The binder covered a patch of strands and adjoining loops on a LexA family protein from Mitsuokella, a surface that mixes hydrophobic side chains, charged groups and exposed backbone. It was an antibody Fv with a heavy chain (HC) and a light chain (LC). All structures here were modelled, and every effect on binding was computed from them rather than measured.

Target sequence: MISGKFFALRVCGHSMEPRIQEGDVVIVRRQNYVENGEIAIVLIDGEEATAKEVKESADGITLIGHNTAVYTPHFYSAQEVKNLPVQIIGRVVQSIRKF

Starting design: VH: EVQLVESGGGLVQPGGSLRLSCAASGFTLGDYYMHWVRQAPGKGLEWVASILPLAELISYADSVKGRFTISADTSKNTAYLQMNSLRAEDTAVYYCARKPLPKVDYSDSITGLDYWGQGTLVTVSS VL: DIQMTQSPSSLSASVGDRVTITCRASQSIRKYLAWYQQKPGKAPKLLIYSASTLQSGVPSRFSGSRSGTDFTLTISSLQPEDFATYYCQQSYRPPPLTFGQGTKVEIK

Structure prediction before any mutation:
């Protein structure tokens, strides 16, 4: 369910460990931007959504995982952001983990 | 095996109230979207309300806002629909259904309503 | 809000026929459309999600496809148990969950 400004996703994979672990549920505020250092849901090439820390500059966008053993930071140039495209679709505002 | 069982339907006068229950078994209700979908006699399917209990994300169809309240009791693995100020146009079979959460980094993660209950009839008439 | 328009509203067919039902979204929902089958007196049953992915346990004679905002459910060889009403539903942006008005498939 998405209630206007928010939606929820289940985390698959390990790129944001230890802070966000596989099986966690993230609550996402629907918006097309984040501040540097915030965690975004990013849609790449219109097909797959990924949860990453975002660092924006005039030259492009860098997606940063919190588990560098699994994910090396990936830079997308301003041209790639436009052409793939690379789209921020929300900001992660909460993670929920059941033990 | 996953099951959903609705209960609480019946005959009620306009302006009256009913509380529907959706008892879940075979899964933990709290981290699935739970939906109420109704079907008036001879008509199509109409979404009514949704809850994700884990995050308390709740939404309603415009036709029921202010009159219906969706809730869940995770200790009883049960979702509820409190229906107040009932009108004749609320007459329908009410289904509960579940939807898995979409996943990040996983294709084809957005599914449909994969399990439904049998439905419970609500009749609102004088 | 996203509107889902199904066509036809009903059709008559014989066992063995190829049956096609269409559903159009009023705006892009990408591939995120589900199809349901409902028999009289029963709850709907999920057949297909993400436009073309069969739900577990659904016979392979059912298939789905997408062209832009137009979606198609096909039954390649209609069986007696397939006489039912079929609904599409957008799964892209709830709320609201939006269903098509239904297509009744009847015996000829």

Numbering is sequential along each chain, not by an antibody scheme. Residues without HC or LC belong to the target.

## Mutant 1: HC D105N + LC P95D

HC D105, in CDR-H3, hydrogen-bonded to T50 and paired backbones with A49. LC P95, in CDR-L3, grazed G4. Computed binding went up, and this mutant became the running best.

HC N105 kept those hydrogen bonds and added others to the backbone of C12 and A51, while LC D95 formed a salt bridge with K5. Unlike aspartate, asparagine can donate hydrogen bonds, which may suit exposed backbone, though either swap could have brought the gain. Elsewhere, HC D31 switched its salt bridge from R10 to K98.

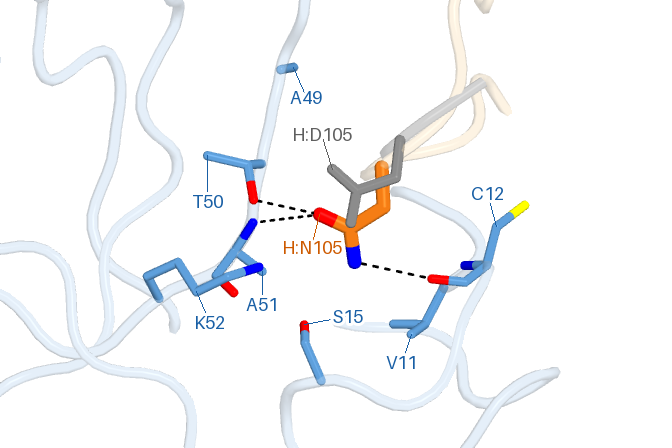
HC D105N, with the old side chain gray, the new one orange, and target residues including C12, A49, T50 and A51 blue. Dashes in these pictures mark polar contacts in a single prediction; the text counts only contacts that most of the models share.

## Mutant 2: LC R30K + LC Y32R

In CDR-L1, LC R30 lay against L43 and LC Y32 skimmed E47. The mutant was a poorer predicted binder than the running best. LC K30 only brushed G46, and LC R32 hardly reached L43, so lost packing on that leucine may have been the cost.

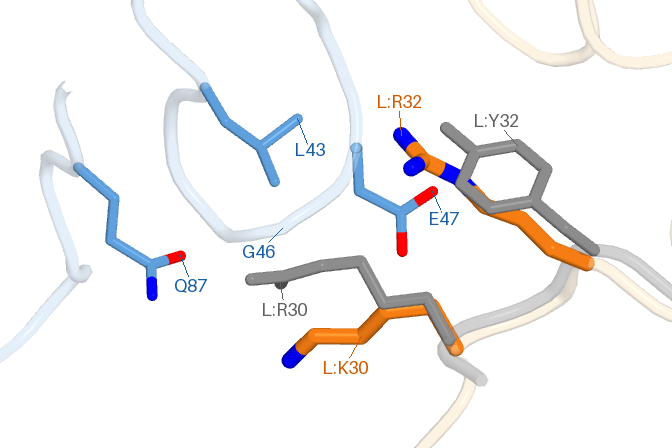
LC R30K + LC Y32R beside L43, G46 and E47.

## Mutant 3: HC T28H + HC L57P

HC T28, in CDR-H1, was just within reach of K98, while HC L57, in CDR-H2, rested on F6 and F7. The pair was predicted to be strongly deleterious. No reliable complex emerged. Proline may have distorted CDR-H2 and uncovered the phenylalanines, but its effect was not isolated.

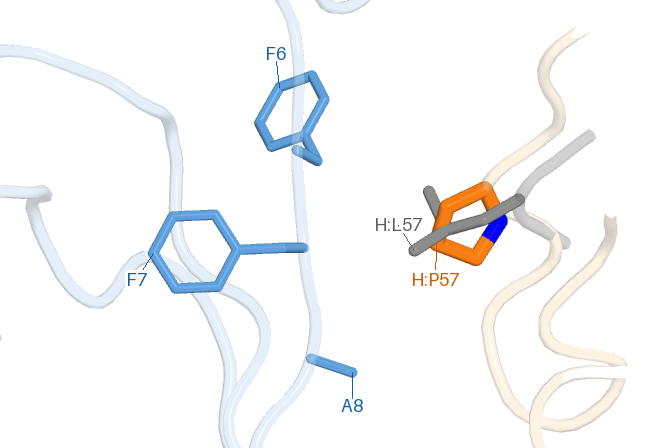
HC L57P near F6, F7 and A8.

## Mutant 4: HC D31E + HC Y106M

HC D31, in CDR-H1, made a salt bridge with K98, and HC Y106, in CDR-H3, covered C12. Computed binding went down. HC E31 bridged both R10 and K98, and HC M106 still met C12. However, HC V104 and HC N105 lost hydrogen bonds to the backbone of C12 and A51, respectively, suggesting that a looser CDR-H3 outweighed the added salt bridge.

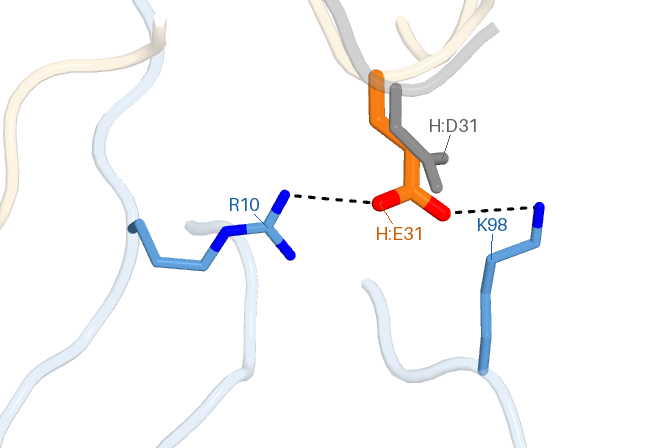
HC D31E with R10 and K98.

## Mutant 5: HC P102Y + HC V104W

Both CDR-H3 residues touched L9 and paired backbones with R10. HC V104 also bonded to the C12 backbone and nestled among V11, I41, A49, T50 and A51. The swaps were predicted to diminish binding greatly, and the antibody could not be placed with confidence. Large aromatics probably did not fit this closely held stretch.

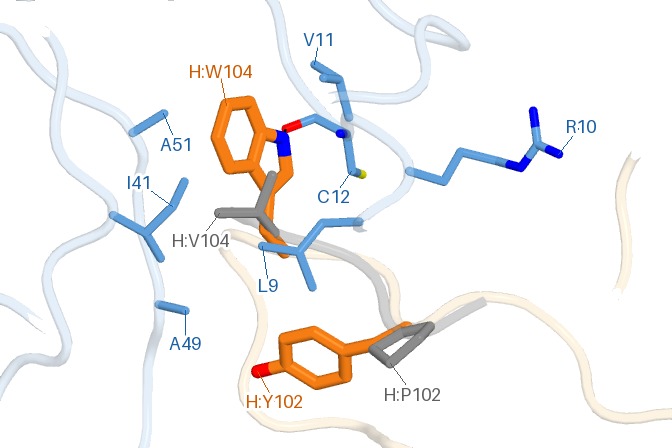
HC P102Y + HC V104W among L9, R10, V11 and C12.

## Mutant 6: HC L54F + LC R93K + LC D95T

HC L54, in CDR-H2, contacted V25 and I96. In CDR-L3, LC R93 sat near the like-charged target R30, and LC D95 paired with K5. This was a far poorer predicted binder.

HC F54 kept the same partners, but HC A55 left I27, and neither new LC residue held a steady contact. The lost salt bridge or a displaced CDR-H2 could have been responsible.

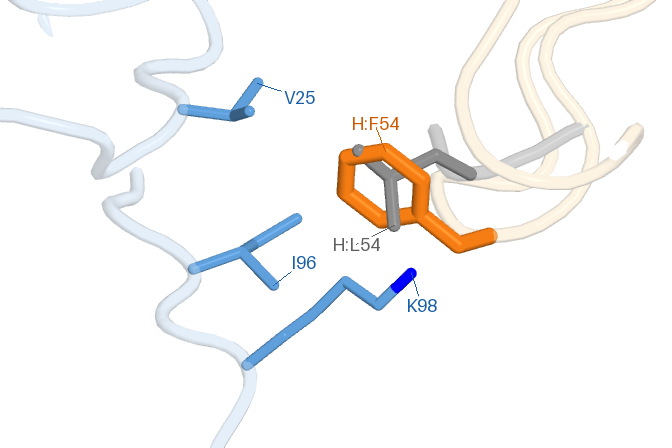
HC L54F beside V25, I96 and K98.

## Mutant 7: HC T28Y + HC N105Y

HC T28 grazed K98, while HC N105 hydrogen-bonded to C12, A49, T50 and A51. Computed binding fell sharply. HC Y28 stayed peripheral. HC Y105 still touched C12 but kept only the A49 hydrogen bond, and HC V104 lost its bond to C12 and its packing against A49 and A51. Tyrosine seemed too bulky to replace the amide.

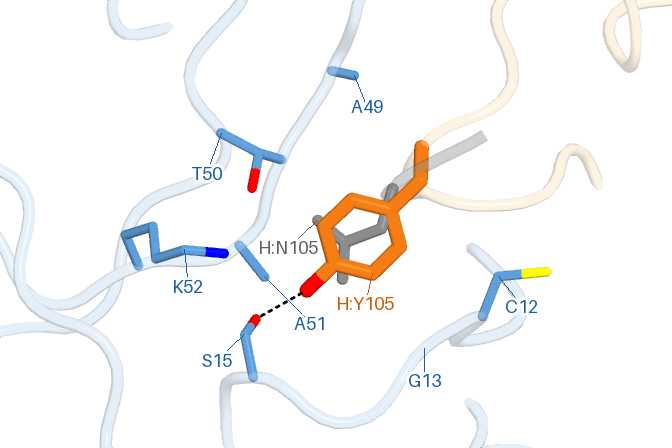
HC N105Y near C12, A49, T50 and A51.

## Mutant 8: HC L52F + HC L57F + HC Y106W

In CDR-H2, HC L52 brushed A8 and HC L57 lay on F6 and F7, while HC Y106 met C12. Together the swaps were expected to hurt badly. Modelling gave no dependable arrangement. The combined bulk may have crowded the interface, but no single swap could be blamed.

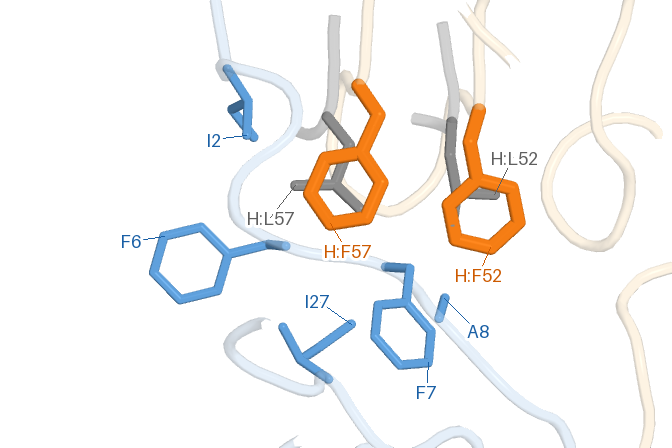
HC L52F + HC L57F near F6, F7, A8 and I27.

## Mutant 9: HC V104N + LC D95W

HC V104 filled the largely nonpolar site around L9, V11 and A49, and LC D95 paired with K5. Computed binding dropped steeply. HC N104 still hydrogen-bonded to R10 and C12 but packed only against V11, and LC W95 merely skimmed S3, G4 and F6. A polar group in a greasy site and the lost salt bridge were both plausible causes.

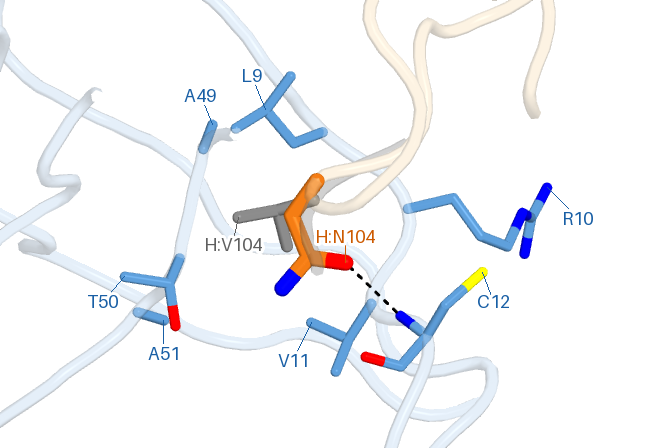
HC V104N among L9, R10, V11 and C12.

## Mutant 10: HC D31Y + HC Y33D + LC Y32F

In CDR-H1, HC D31 paired with K98 and HC Y33 hydrogen-bonded to the A8 backbone. LC Y32 grazed E47. The combination was predicted to be deleterious. HC Y31 lay across R10, V25 and K98, while HC D33 and LC F32 made no lasting contact. The new packing apparently did not repay what was given up.

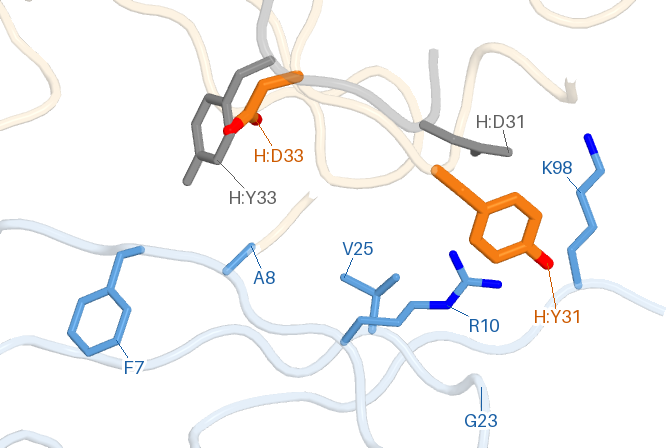
HC D31Y + HC Y33D with A8, R10, V25 and K98.

## Mutant 11: HC Y33F + LC R30L

HC Y33 bonded to the A8 backbone, and LC R30 leaned on L43. These swaps were predicted to diminish binding. LC L30 still met L43, but HC F33, lacking the hydroxyl, only brushed A8. Losing that hydrogen bond or the arginine's charge may have mattered.

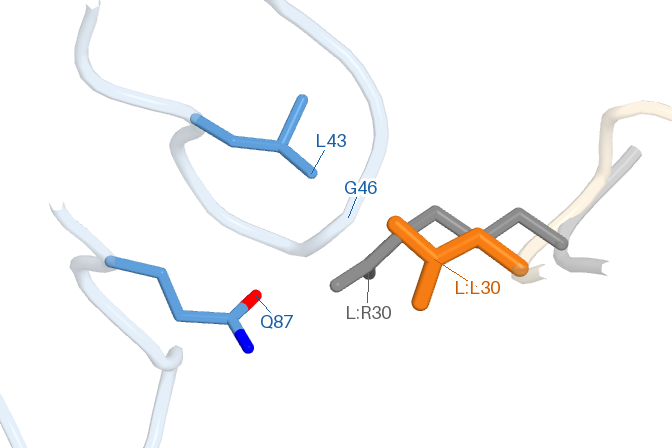
LC R30L beside L43, G46 and Q87.

## Mutant 12: HC Y33T + HC L57W + LC P94V

HC Y33 reached the A8 backbone, HC L57 covered F6 and F7, and LC P94, in CDR-L3, lightly touched target R30. The result was a much poorer predicted binder. Without a trustworthy model of the complex, contacts could not explain why.

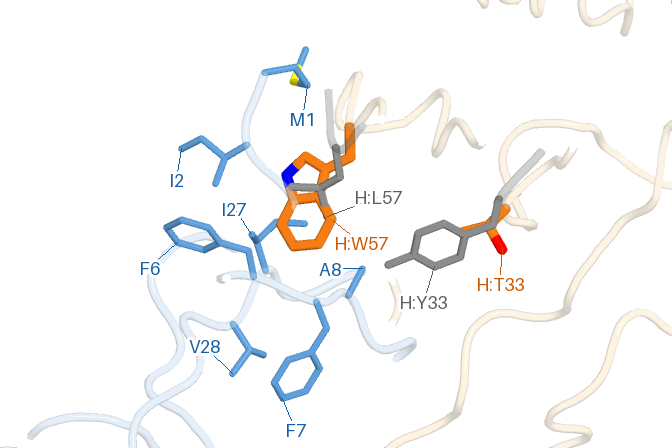
HC Y33T + HC L57W near F6, F7, A8 and I27.

## Mutant 13: HC V104G + LC Y32R

HC V104 sat between the L9 and A49 strands, and LC Y32 skimmed E47. Computed binding went down a long way, and the antibody's placement became uncertain. Glycine probably emptied the valine's site and loosened the loop, although LC Y32R, shared with mutant 2, may have contributed.

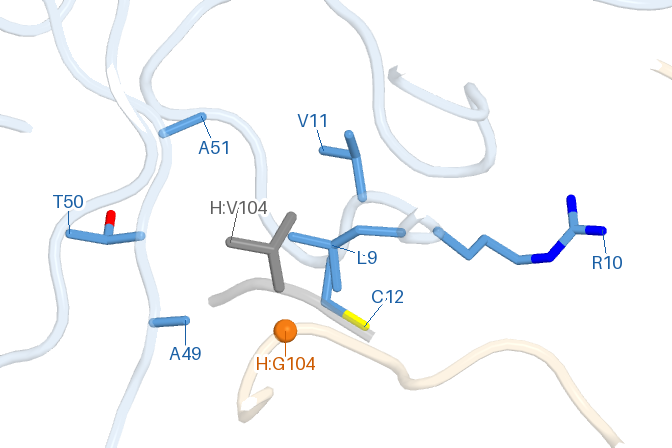
HC V104G among L9, V11, A49 and A51.

## Mutant 14: HC L57F + HC L101I + HC K103T

HC L57 rested on F6 and F7. In CDR-H3, HC L101 touched V25 and HC K103 touched C12. The trio was predicted to boost binding and replaced mutant 1 as the running best.

HC F57 additionally reached A8 and I27, HC I101 added A8, L9 and R10, and HC T103 stayed on C12. Broader packing may have outweighed the loss of the HC Y33 bond to A8 and the HC A55 contact with I27.

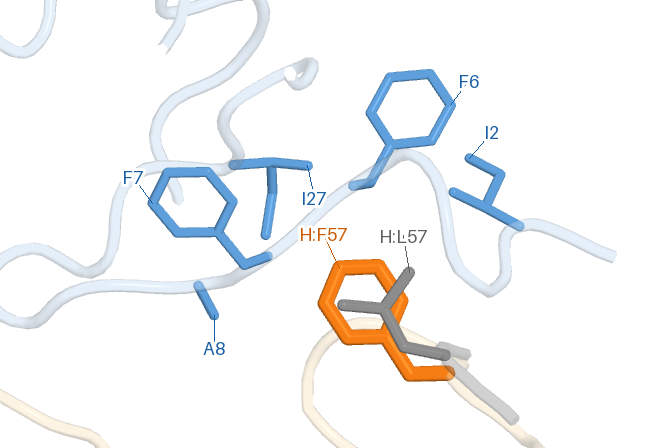
HC L57F with F6, F7, A8 and I27.

## Mutant 15: HC F57L + HC I110T

HC F57 spanned F6, F7, A8 and I27, whereas HC I110, in CDR-H3, had no steady partner on the target. The pair was predicted to be beneficial, giving a new running best.

The restored leucine covered just F6 and F7, but HC Y33 regained its A8 bond, HC A55 returned to I27, and LC R93 packed against target R30. HC V104 lost touch with A51. HC T110 stayed off the target, so any effect was presumably indirect. The result suggested that mutant 14 had not needed its phenylalanine.

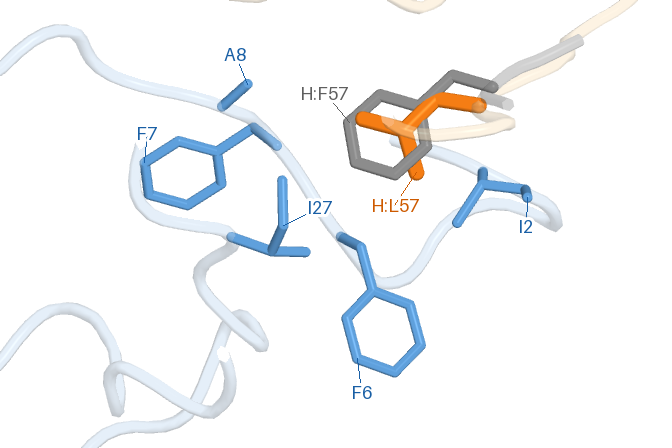
HC F57L with F6, F7, A8 and I27.

## The resulting design

Mutant 15 was the best overall, a far better predicted binder than the start, with a confidently modelled interface. It carried HC L101I + HC K103T + HC D105N + HC I110T + LC P95D.

Final design: VH: EVQLVESGGGLVQPGGSLRLSCAASGFTLGDYYMHWVRQAPGKGLEWVASILPLAELISYADSVKGRFTISADTSKNTAYLQMNSLRAEDTAVYYCARKPIPTVNYSDSTTGLDYWGQGTLVTVSS VL: DIQMTQSPSSLSASVGDRVTITCRASQSIRKYLAWYQQKPGKAPKLLIYSASTLQSGVPSRFSGSRSGTDFTLTISSLQPEDFATYYCQQSYRPDPLTFGQGTKVEIK

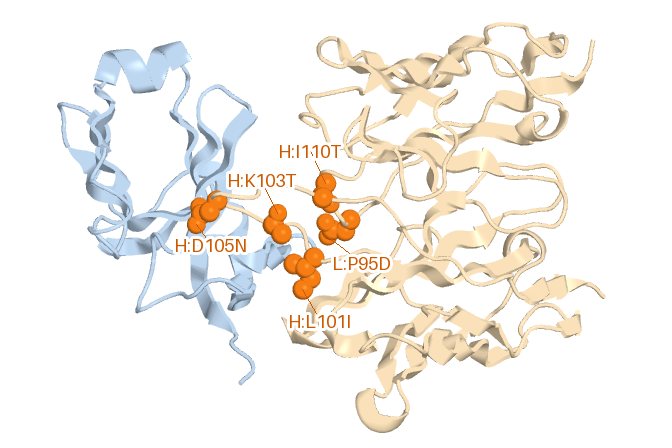
The final complex, with the target pale blue, the binder pale orange, and side chains that differ from the start as orange spheres.

## What the target wanted

The predictions favored a CDR-H3 that paired its backbone with R10 and C12. They preferred compact, hydrophobic valine at HC 104 against L9 and V11, and a small amide at HC 105 near T50 and A51. HC I101 and HC T103 suited the same stretch, though no swap was tested alone.

Around that core, the models favored leucine at HC 54, on V25 and I96, and at HC 57, on F6 and F7. The best design also kept HC D31 opposite K98, HC Y33 at the A8 backbone and LC R30 on L43. An acid at LC 95 appeared in every improved mutant, although its K5 salt bridge was not among the final contacts.

The swaps to avoid, judged from the combinations with the steepest predicted losses, were aromatics at HC 102, HC 104 or HC 105, glycine or asparagine at HC 104, proline or tryptophan at HC 57, and several bulkier side chains at once.